# Nanobody mutations against a DUF2508 family protein

The target is a DUF2508 family protein from unclassified Lachnospiraceae, possibly a single domain of it.

Target sequence: MIFSSRGKKEQALPCFQNDVRAELTELKQRMNEAYARLDYTTDPMLIDSCIYEINATSLRYEYLLGQLKKL

Starting nanobody, numbered sequentially along the chain: QVQLQESGGGLVQAGGSLRLSCAASGTDFSRSRFGWYRQAPGKEREFVATIFNTVLIKYADSVKGRFTISRDNAKNTVYLQMNSLKPEDTAVYYCAVKERRSGTRGDEYDYWGQGTQVTVSS

Modelled complex:
């Protein structure tokens, strides 16, 4: 019984890294889409909102990348 | 009034390194896109690198892996670290900025510096 539990813990490490890598990919896609949207956004408030979205997703991207490097 | 001042150019042997700086004033620095471009004699100006933040960075294929663009918001300065320089990198290097609050579209940059000469000898 105890040996079965150890096998499940080993699987959790690869799943965690894959989940973080998937989020990094999603964040990069969101950043690129928001960055492209700036090219056709003309309202000053919407431009500002778009820039905040880009910077917020970039900070989360850097945080998660840093977490992967600790592994 | 936006002003861009490039510095750090010069003469260097092939395989050497140089660091270009672009000091910006009169711009909303943290919200602007910056780029480096270069122009060799008799050629059209070509893209080298662009930076918006520490994640949104792009390089021309010819410099990828050798050049690094970065920015320091506290100093309002953009850098281009150039390593493993080749004679083909010889050009005048220009800094450019695009301010997003203006609503300008496309790849057009709003302001350009006067350029700094980089010469790589064999």
């Amino acid at each position: 019984m105890i040996f079965s539990s150890r096998g499940k813990k080993e699987q959790a490490l690869p799943c965690f890294q894959n989940d973080v890598r998937a989020e990094l990919t999603e964040l990069k896609q969101r950043m690129n889409e928001a960055y492209a949207r700036l090219d056709y956004t003309t309202d000053p408030m919407l431009i500002d909102s778009c820039i905040y979205e880009i910077n917020a997703t970039s900070l989360r991207y850097e945080y998660l990348l840093g977490q992967l490097k600790k592994l | 009034q936006v002003q861009l001042q490039e510095s750090g150019g010069g003469l260097v042997q092939a395989g050497g390194s140089l660091r270009l700086s672009c000091a910006a004033s009169g711009t909303d620095f943290s919200r602007s896109r910056f780029g480096w471009y270069r122009q060799a004699p008799g050629k059209e100006r070509e893209f080298v690198a662009t930076i918006f933040n520490t994640v949104l960075i792009k390089y021309a294929d010819s410099v990828k892996g050798r050049f690094t663009i970065s920015r320091d918001n506290a100093k309002n300065t953009v850098y281009l670290q150039m390593n493993s320089l080749k004679p083909e990198d010889t050009a005048v290097y220009y800094c450019a900025v695009k301010e997003r609050r203006s609503g300008t579209r496309g790849d057009e940059y709003d302001y350009w510096g006067q350029g700094t000469q980089v010469t790589v000898s064999s």

All structures and binding effects here come from computation, not measurement.

## Phe52 to Ile and Arg101 to Leu

Q: The nanobody's Phe52, in CDR2, rests against target Tyr35, Ile51 and Ile54, while Arg101, in CDR3, grazes target Ile47. What do Phe52 to Ile and Arg101 to Leu do to the predicted strength of the complex?

A: They weaken it greatly, and no reliable pose emerges. Isoleucine may fill that hydrophobic patch less well than a ring, but the two mutations cannot be separated.

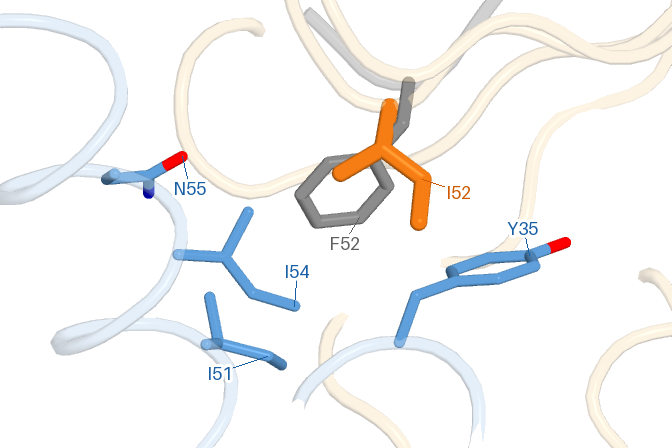
Phe52 to Ile near target Tyr35, Ile51 and Ile54, with the old side chain gray, the new one orange and target residues blue. The close-ups each come from a single predicted structure, whose polar contacts are dashed; the discussion ignores those that don't recur across predictions.

## Arg31 to Ile

Q: Arg31, in CDR1, forms a salt bridge with target Asp48 and leans on Ile51. Would Arg31 to Ile be expected to raise or lower binding?

A: Lower it, most likely. The binder's placement becomes uncertain, perhaps because isoleucine cannot pair with the aspartate.

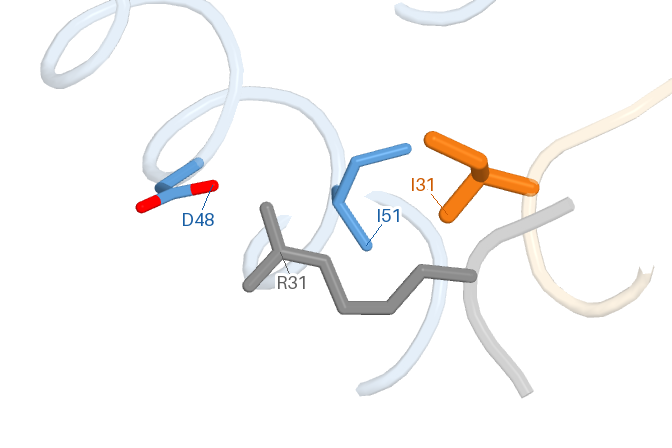
Arg31 to Ile near target Asp48 and Ile51.

## Asn53 to Gly

Q: Asn53, in CDR2, hydrogen-bonds to target Asn55 and Ser58. What affinity change is expected for Asn53 to Gly?

A: A decrease, with no dependable pose. Glycine gives up the polar side chain and may loosen the loop.

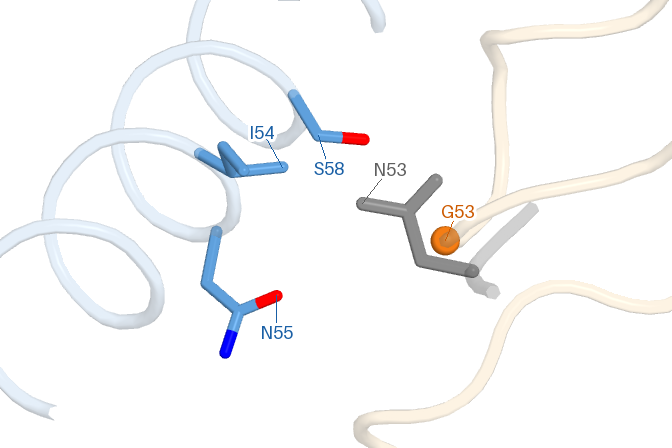
Asn53 to Gly near target Asn55 and Ser58.

## Arg105 to Trp and Gly106 to Tyr

Q: In CDR3, Arg105 lies against target Tyr40 and Gly106 brushes target Asp39. Is the design with Arg105 to Trp and Gly106 to Tyr predicted to be affinity-enhancing, affinity-reducing or neutral?

A: Affinity-reducing, and its docking is unclear. Adjacent bulky rings may be hard to accommodate, though neither can be singled out.

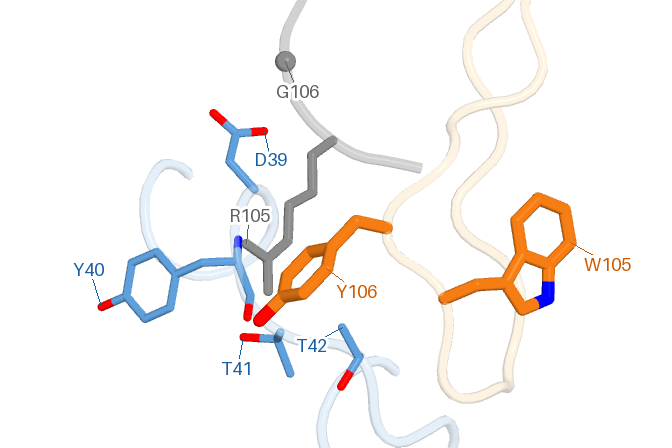
Arg105 to Trp and Gly106 to Tyr, overlaid on the earlier pose near target Asp39 and Tyr40.

## Arg105 to Met

Q: With Arg105 to Met alone replacing the side chain against target Tyr40, how does predicted binding compare with the best design so far?

A: It is about the same. Met105 makes no lasting target contact, suggesting that the Tyr40 contact contributes little.

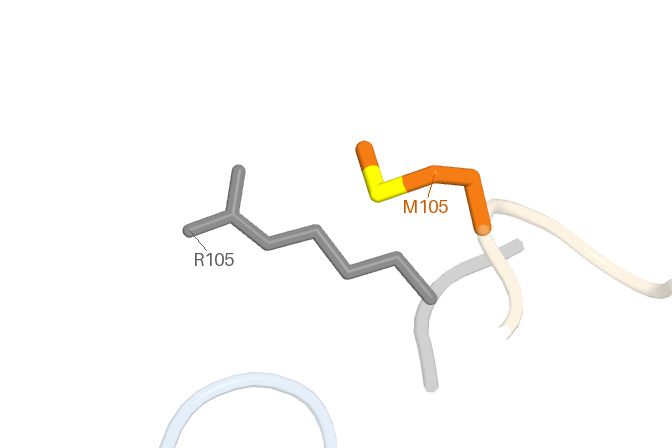
Arg105 to Met, with the old binder overlaid on the new pose and no target residue near enough to draw.

## Arg101 to Trp and Gly106 to Pro

Q: Arg101 and Gly106 only skim target Ile47 and Asp39, respectively. What do Arg101 to Trp and Gly106 to Pro do to the complex's computed strength?

A: Nothing notable, so the starting design stays. Trp101 meets target Leu38 and Asp39, and Pro106 meets Asp39, while the binder's Arg105 leaves Tyr40. The added contact brings no evident benefit.

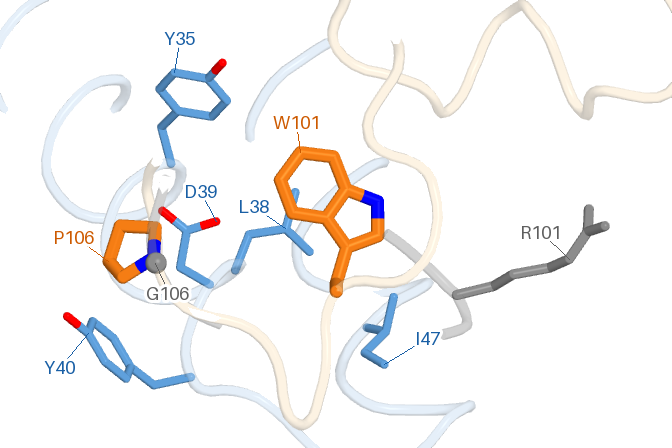
Arg101 to Trp and Gly106 to Pro near target Leu38, Asp39 and Ile47, with the old binder overlaid on the new pose.

## Arg100 to Val

Q: Arg100, in CDR3, touches target Leu38 and forms a salt bridge with Asp39. Should Arg100 to Val raise or lower predicted binding?

A: Raise it, and this becomes the best design so far. Val100 trades those contacts for target Ile51. A nonpolar side chain probably suits this largely hydrophobic patch better than a charged one.

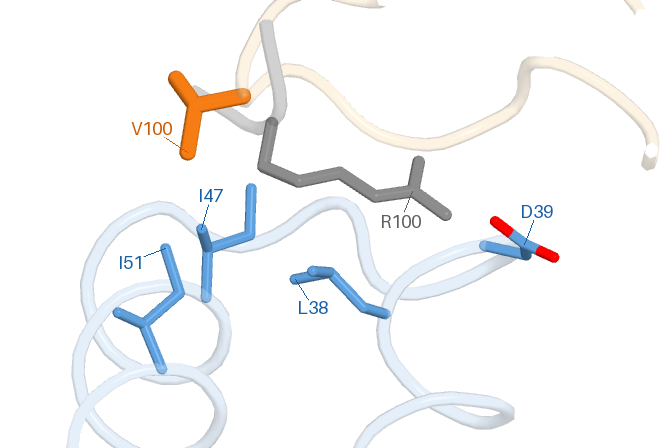
Arg100 to Val near target Leu38, Asp39, Ile47 and Ile51.

## Asn53 to His

Q: In the Val100 design, Asn53 still hydrogen-bonds to target Asn55 and Ser58. What is the expected affinity change for Asn53 to His?

A: A large decrease, with no trustworthy pose. Histidine can hydrogen-bond too, but its ring may not fit where the compact amide does.

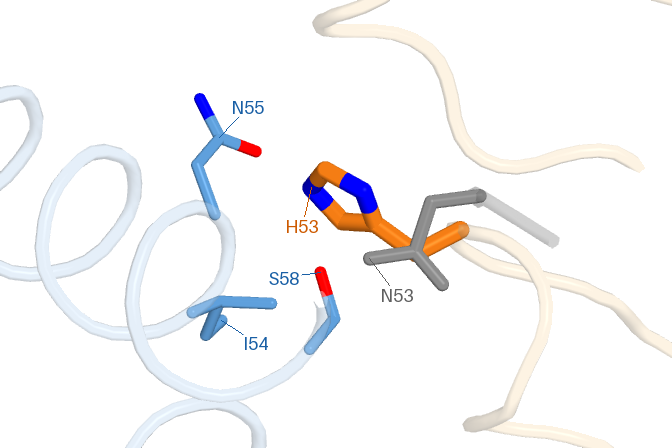
Asn53 to His near target Asn55 and Ser58.

## Asn53 to Gly, with Val100

Q: Asn53 to Gly removes that same hydrogen-bonding side chain from the Val100 design. Is its predicted effect enhancing, reducing or neutral?

A: Strongly affinity-reducing, again without a settled pose. Since smaller and larger replacements both lose, asparagine's particular shape and polarity probably suit this loop.

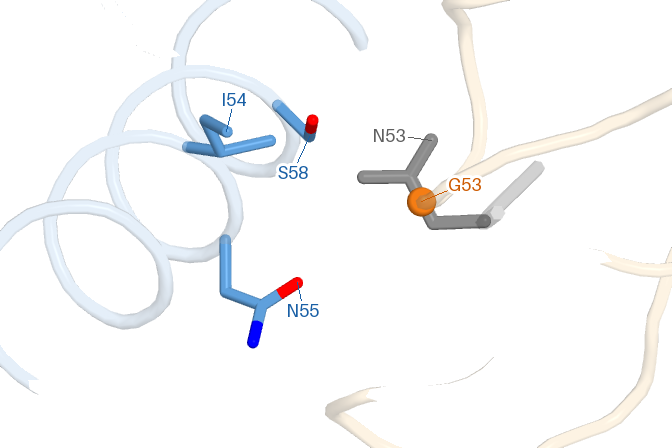
Asn53 to Gly near target Ile54, Asn55 and Ser58.

## Val100 to Trp

Q: Val100 sits against target Ile51. How does Val100 to Trp bind in the model, compared with the best design so far?

A: More tightly, as predicted, and it is carried forward. Trp100 spans target Leu38, Ile47 and Ile51, probably covering the hydrophobic patch more fully. The pose shifts too: the binder's Leu56 gains target Asn32, its Arg33 stops resting on Tyr35 and Leu38, and its Asn53 loses the bond to Ser58.

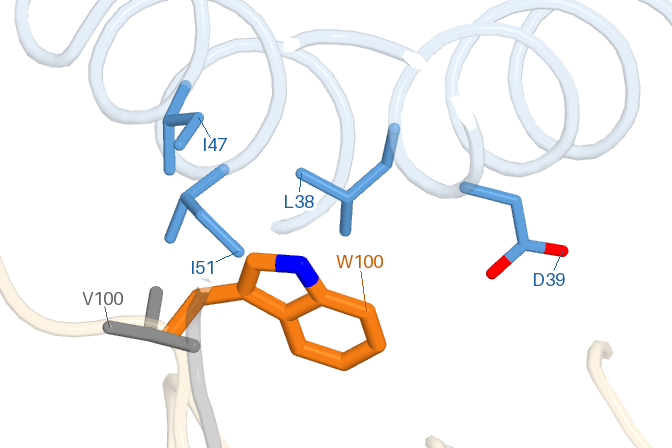
Val100 to Trp near target Leu38, Ile47 and Ile51.

## Val55 to Ile and Arg101 to Pro

Q: Val55, in CDR2, now contacts target Lys28, Met31 and Tyr61, while Arg101 grazes target Asp48. What do Val55 to Ile and Arg101 to Pro do to the complex's predicted strength?

A: They strengthen it, and both are kept. Ile55 additionally reaches target Ser58 and Glu62, Pro101 just brushes Ile47, and the binder's Phe52 exchanges Ile51 for Leu38. Fuller packing or a stiffer CDR3 could be responsible; neither mutation is tested alone.

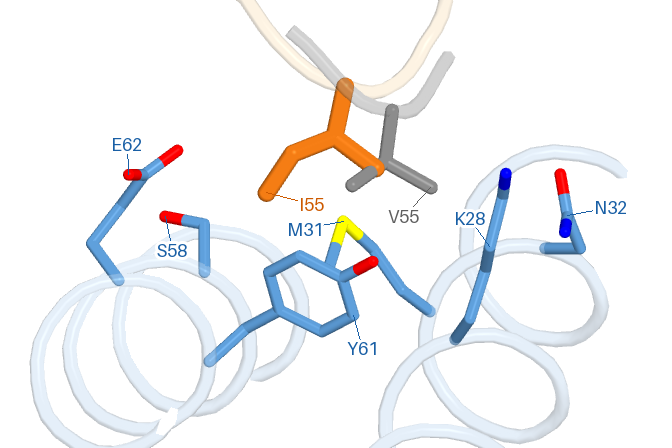
Val55 to Ile near target Lys28, Met31, Ser58, Tyr61 and Glu62.

## Arg33 to Pro

Q: Arg33, in CDR1, now forms a salt bridge with target Asp39. Would Arg33 to Pro be expected to raise or lower binding?

A: Lower it, most likely. Pro33 touches target Ile51 in a shifted pose, and the binder's Arg31 loses its salt bridge to Asp48. New hydrogen bonds to target Asn55 and Tyr35 apparently do not make up for the lost charge pairing.

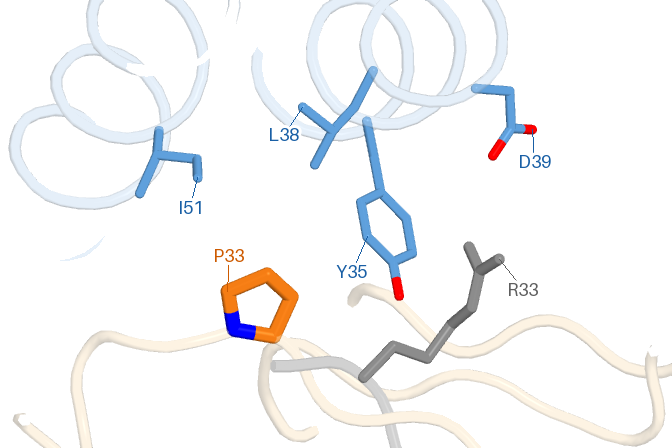
Arg33 to Pro near target Tyr35, Leu38, Asp39 and Ile51.

## Ile55 to Thr and Gly106 to Lys

Q: Ile55 nestles among target Lys28, Met31, Ser58, Tyr61 and Glu62, while Gly106 skims target Asp39. What affinity change is expected for Ile55 to Thr with Gly106 to Lys?

A: A large decrease, although Thr55 hydrogen-bonds to target Ser58 and Glu62 and Lys106 meets Asp39. The binder's Lys98 replaces Arg33 in pairing with Asp39, and its Thr54 loses a hydrogen bond to Glu62. Reduced hydrophobic packing is a possible cause, but this design alone cannot assign it to either mutation.

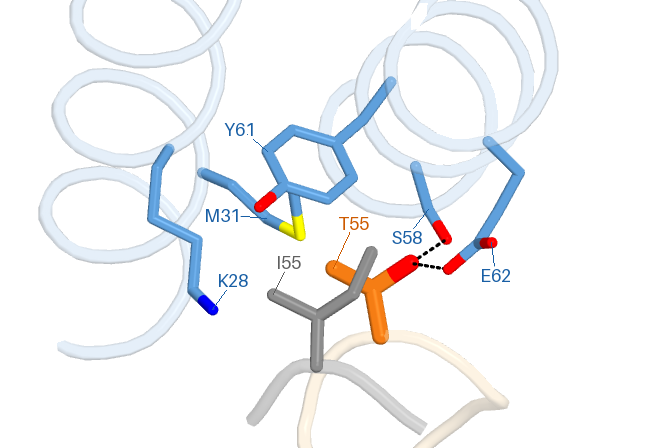
Ile55 to Thr near target Lys28, Met31, Ser58, Tyr61 and Glu62.

## Ile55 to Tyr

Q: Ile55 to Tyr puts a ring into that same site beside target Met31 and Tyr61. Is it predicted to be affinity-enhancing, affinity-reducing or neutral?

A: Neutral, so Ile55 stays. Tyr55 keeps most of the packing and makes a backbone hydrogen bond with target Lys28, while the binder's Thr54 lets go of Glu62. The site seems to accept extra bulk without rewarding it.

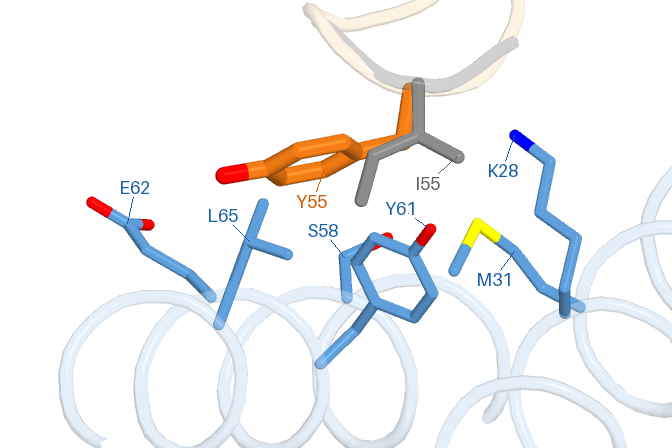
Ile55 to Tyr near target Lys28, Met31, Tyr61 and Leu65.

## Leu56 to Tyr

Q: Leu56, in CDR2, fits against target Met31, Asn32 and Tyr35. How does predicted binding with Leu56 to Tyr compare with the best design so far?

A: It is much weaker. Tyr56 retains only target Tyr35, and the binder's Arg33, Phe52 and Ile55 lose Asp39, Leu38 and Lys28, respectively. The ring probably fits poorly and disturbs its neighbors.

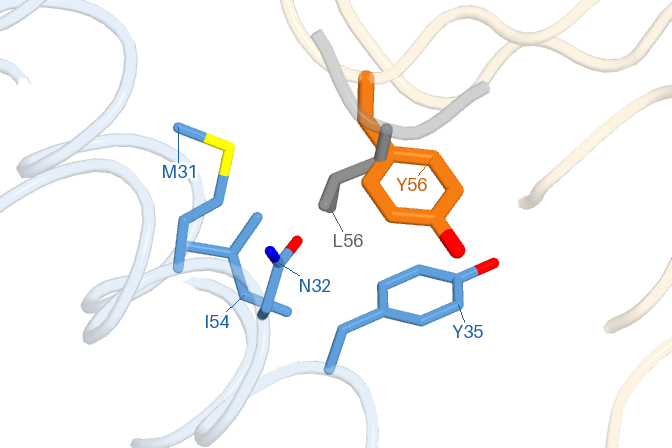
Leu56 to Tyr near target Met31, Asn32 and Tyr35.

## Gly106 to Lys

Q: Gly106 makes only glancing contact with target Asp39. What does Gly106 to Lys alone do to the complex's predicted strength?

A: Nothing notable, and it is not kept. Lys106 rests on target Asp39 without a salt bridge, and the binder's Ile55 loses Glu62. This points to Thr55 as the likelier cause of the earlier pair's large drop.

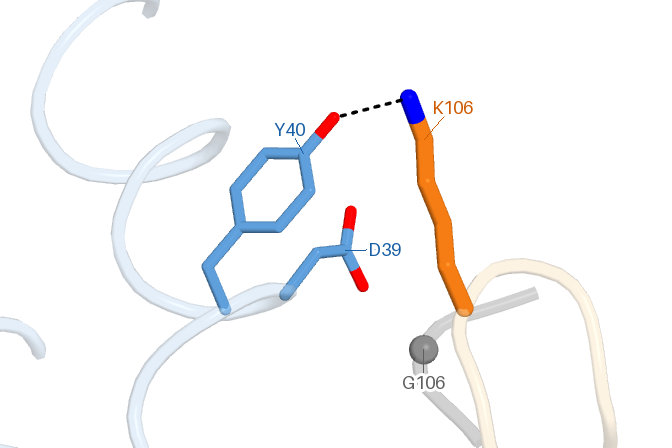
Gly106 to Lys near target Asp39 and Tyr40.

## The resulting design

The best design overall carries Val55 to Ile, Arg100 to Trp and Arg101 to Pro. It is predicted to bind far better than the start, with a confidently modelled interface.

Final sequence: QVQLQESGGGLVQAGGSLRLSCAASGTDFSRSRFGWYRQAPGKEREFVATIFNTILIKYADSVKGRFTISRDNAKNTVYLQMNSLKPEDTAVYYCAVKEWPSGTRGDEYDYWGQGTQVTVSS

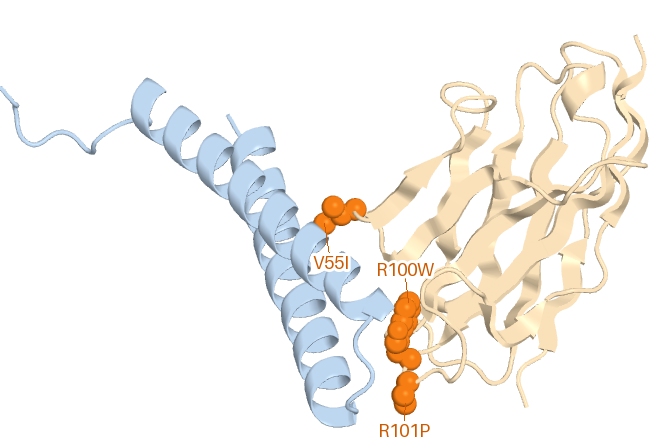
The whole final complex, with the target pale blue, the binder pale orange and the changed side chains as orange spheres.

## What this target wants from a binder

The predictions favor nonpolar packing along the target's helical surface. Binder position 100 does best with tryptophan, which finally rests on target Leu38 and Ile47 and hydrogen-bonds to the Leu38 backbone. Position 55 suits a hydrophobic residue such as isoleucine beside target Met31 and Tyr61. Phe52 and Leu56 cover target Tyr35 and its neighbors, though Phe52 is never changed alone.

They also favor keeping the binder's Arg31 and Arg33, paired with target Asp48 and Asp39. Asn53 is worth retaining, even though it has no steady target contact in the final model. Thr54's hydrogen bond to target Glu62 is present but appears dispensable.

They disfavor removing either of those arginines, glycine or histidine at 53, tyrosine at 56, and probably a small polar residue at 55. Changes at 105 and 106 bring no predicted gain, and bulky rings at both together are best avoided.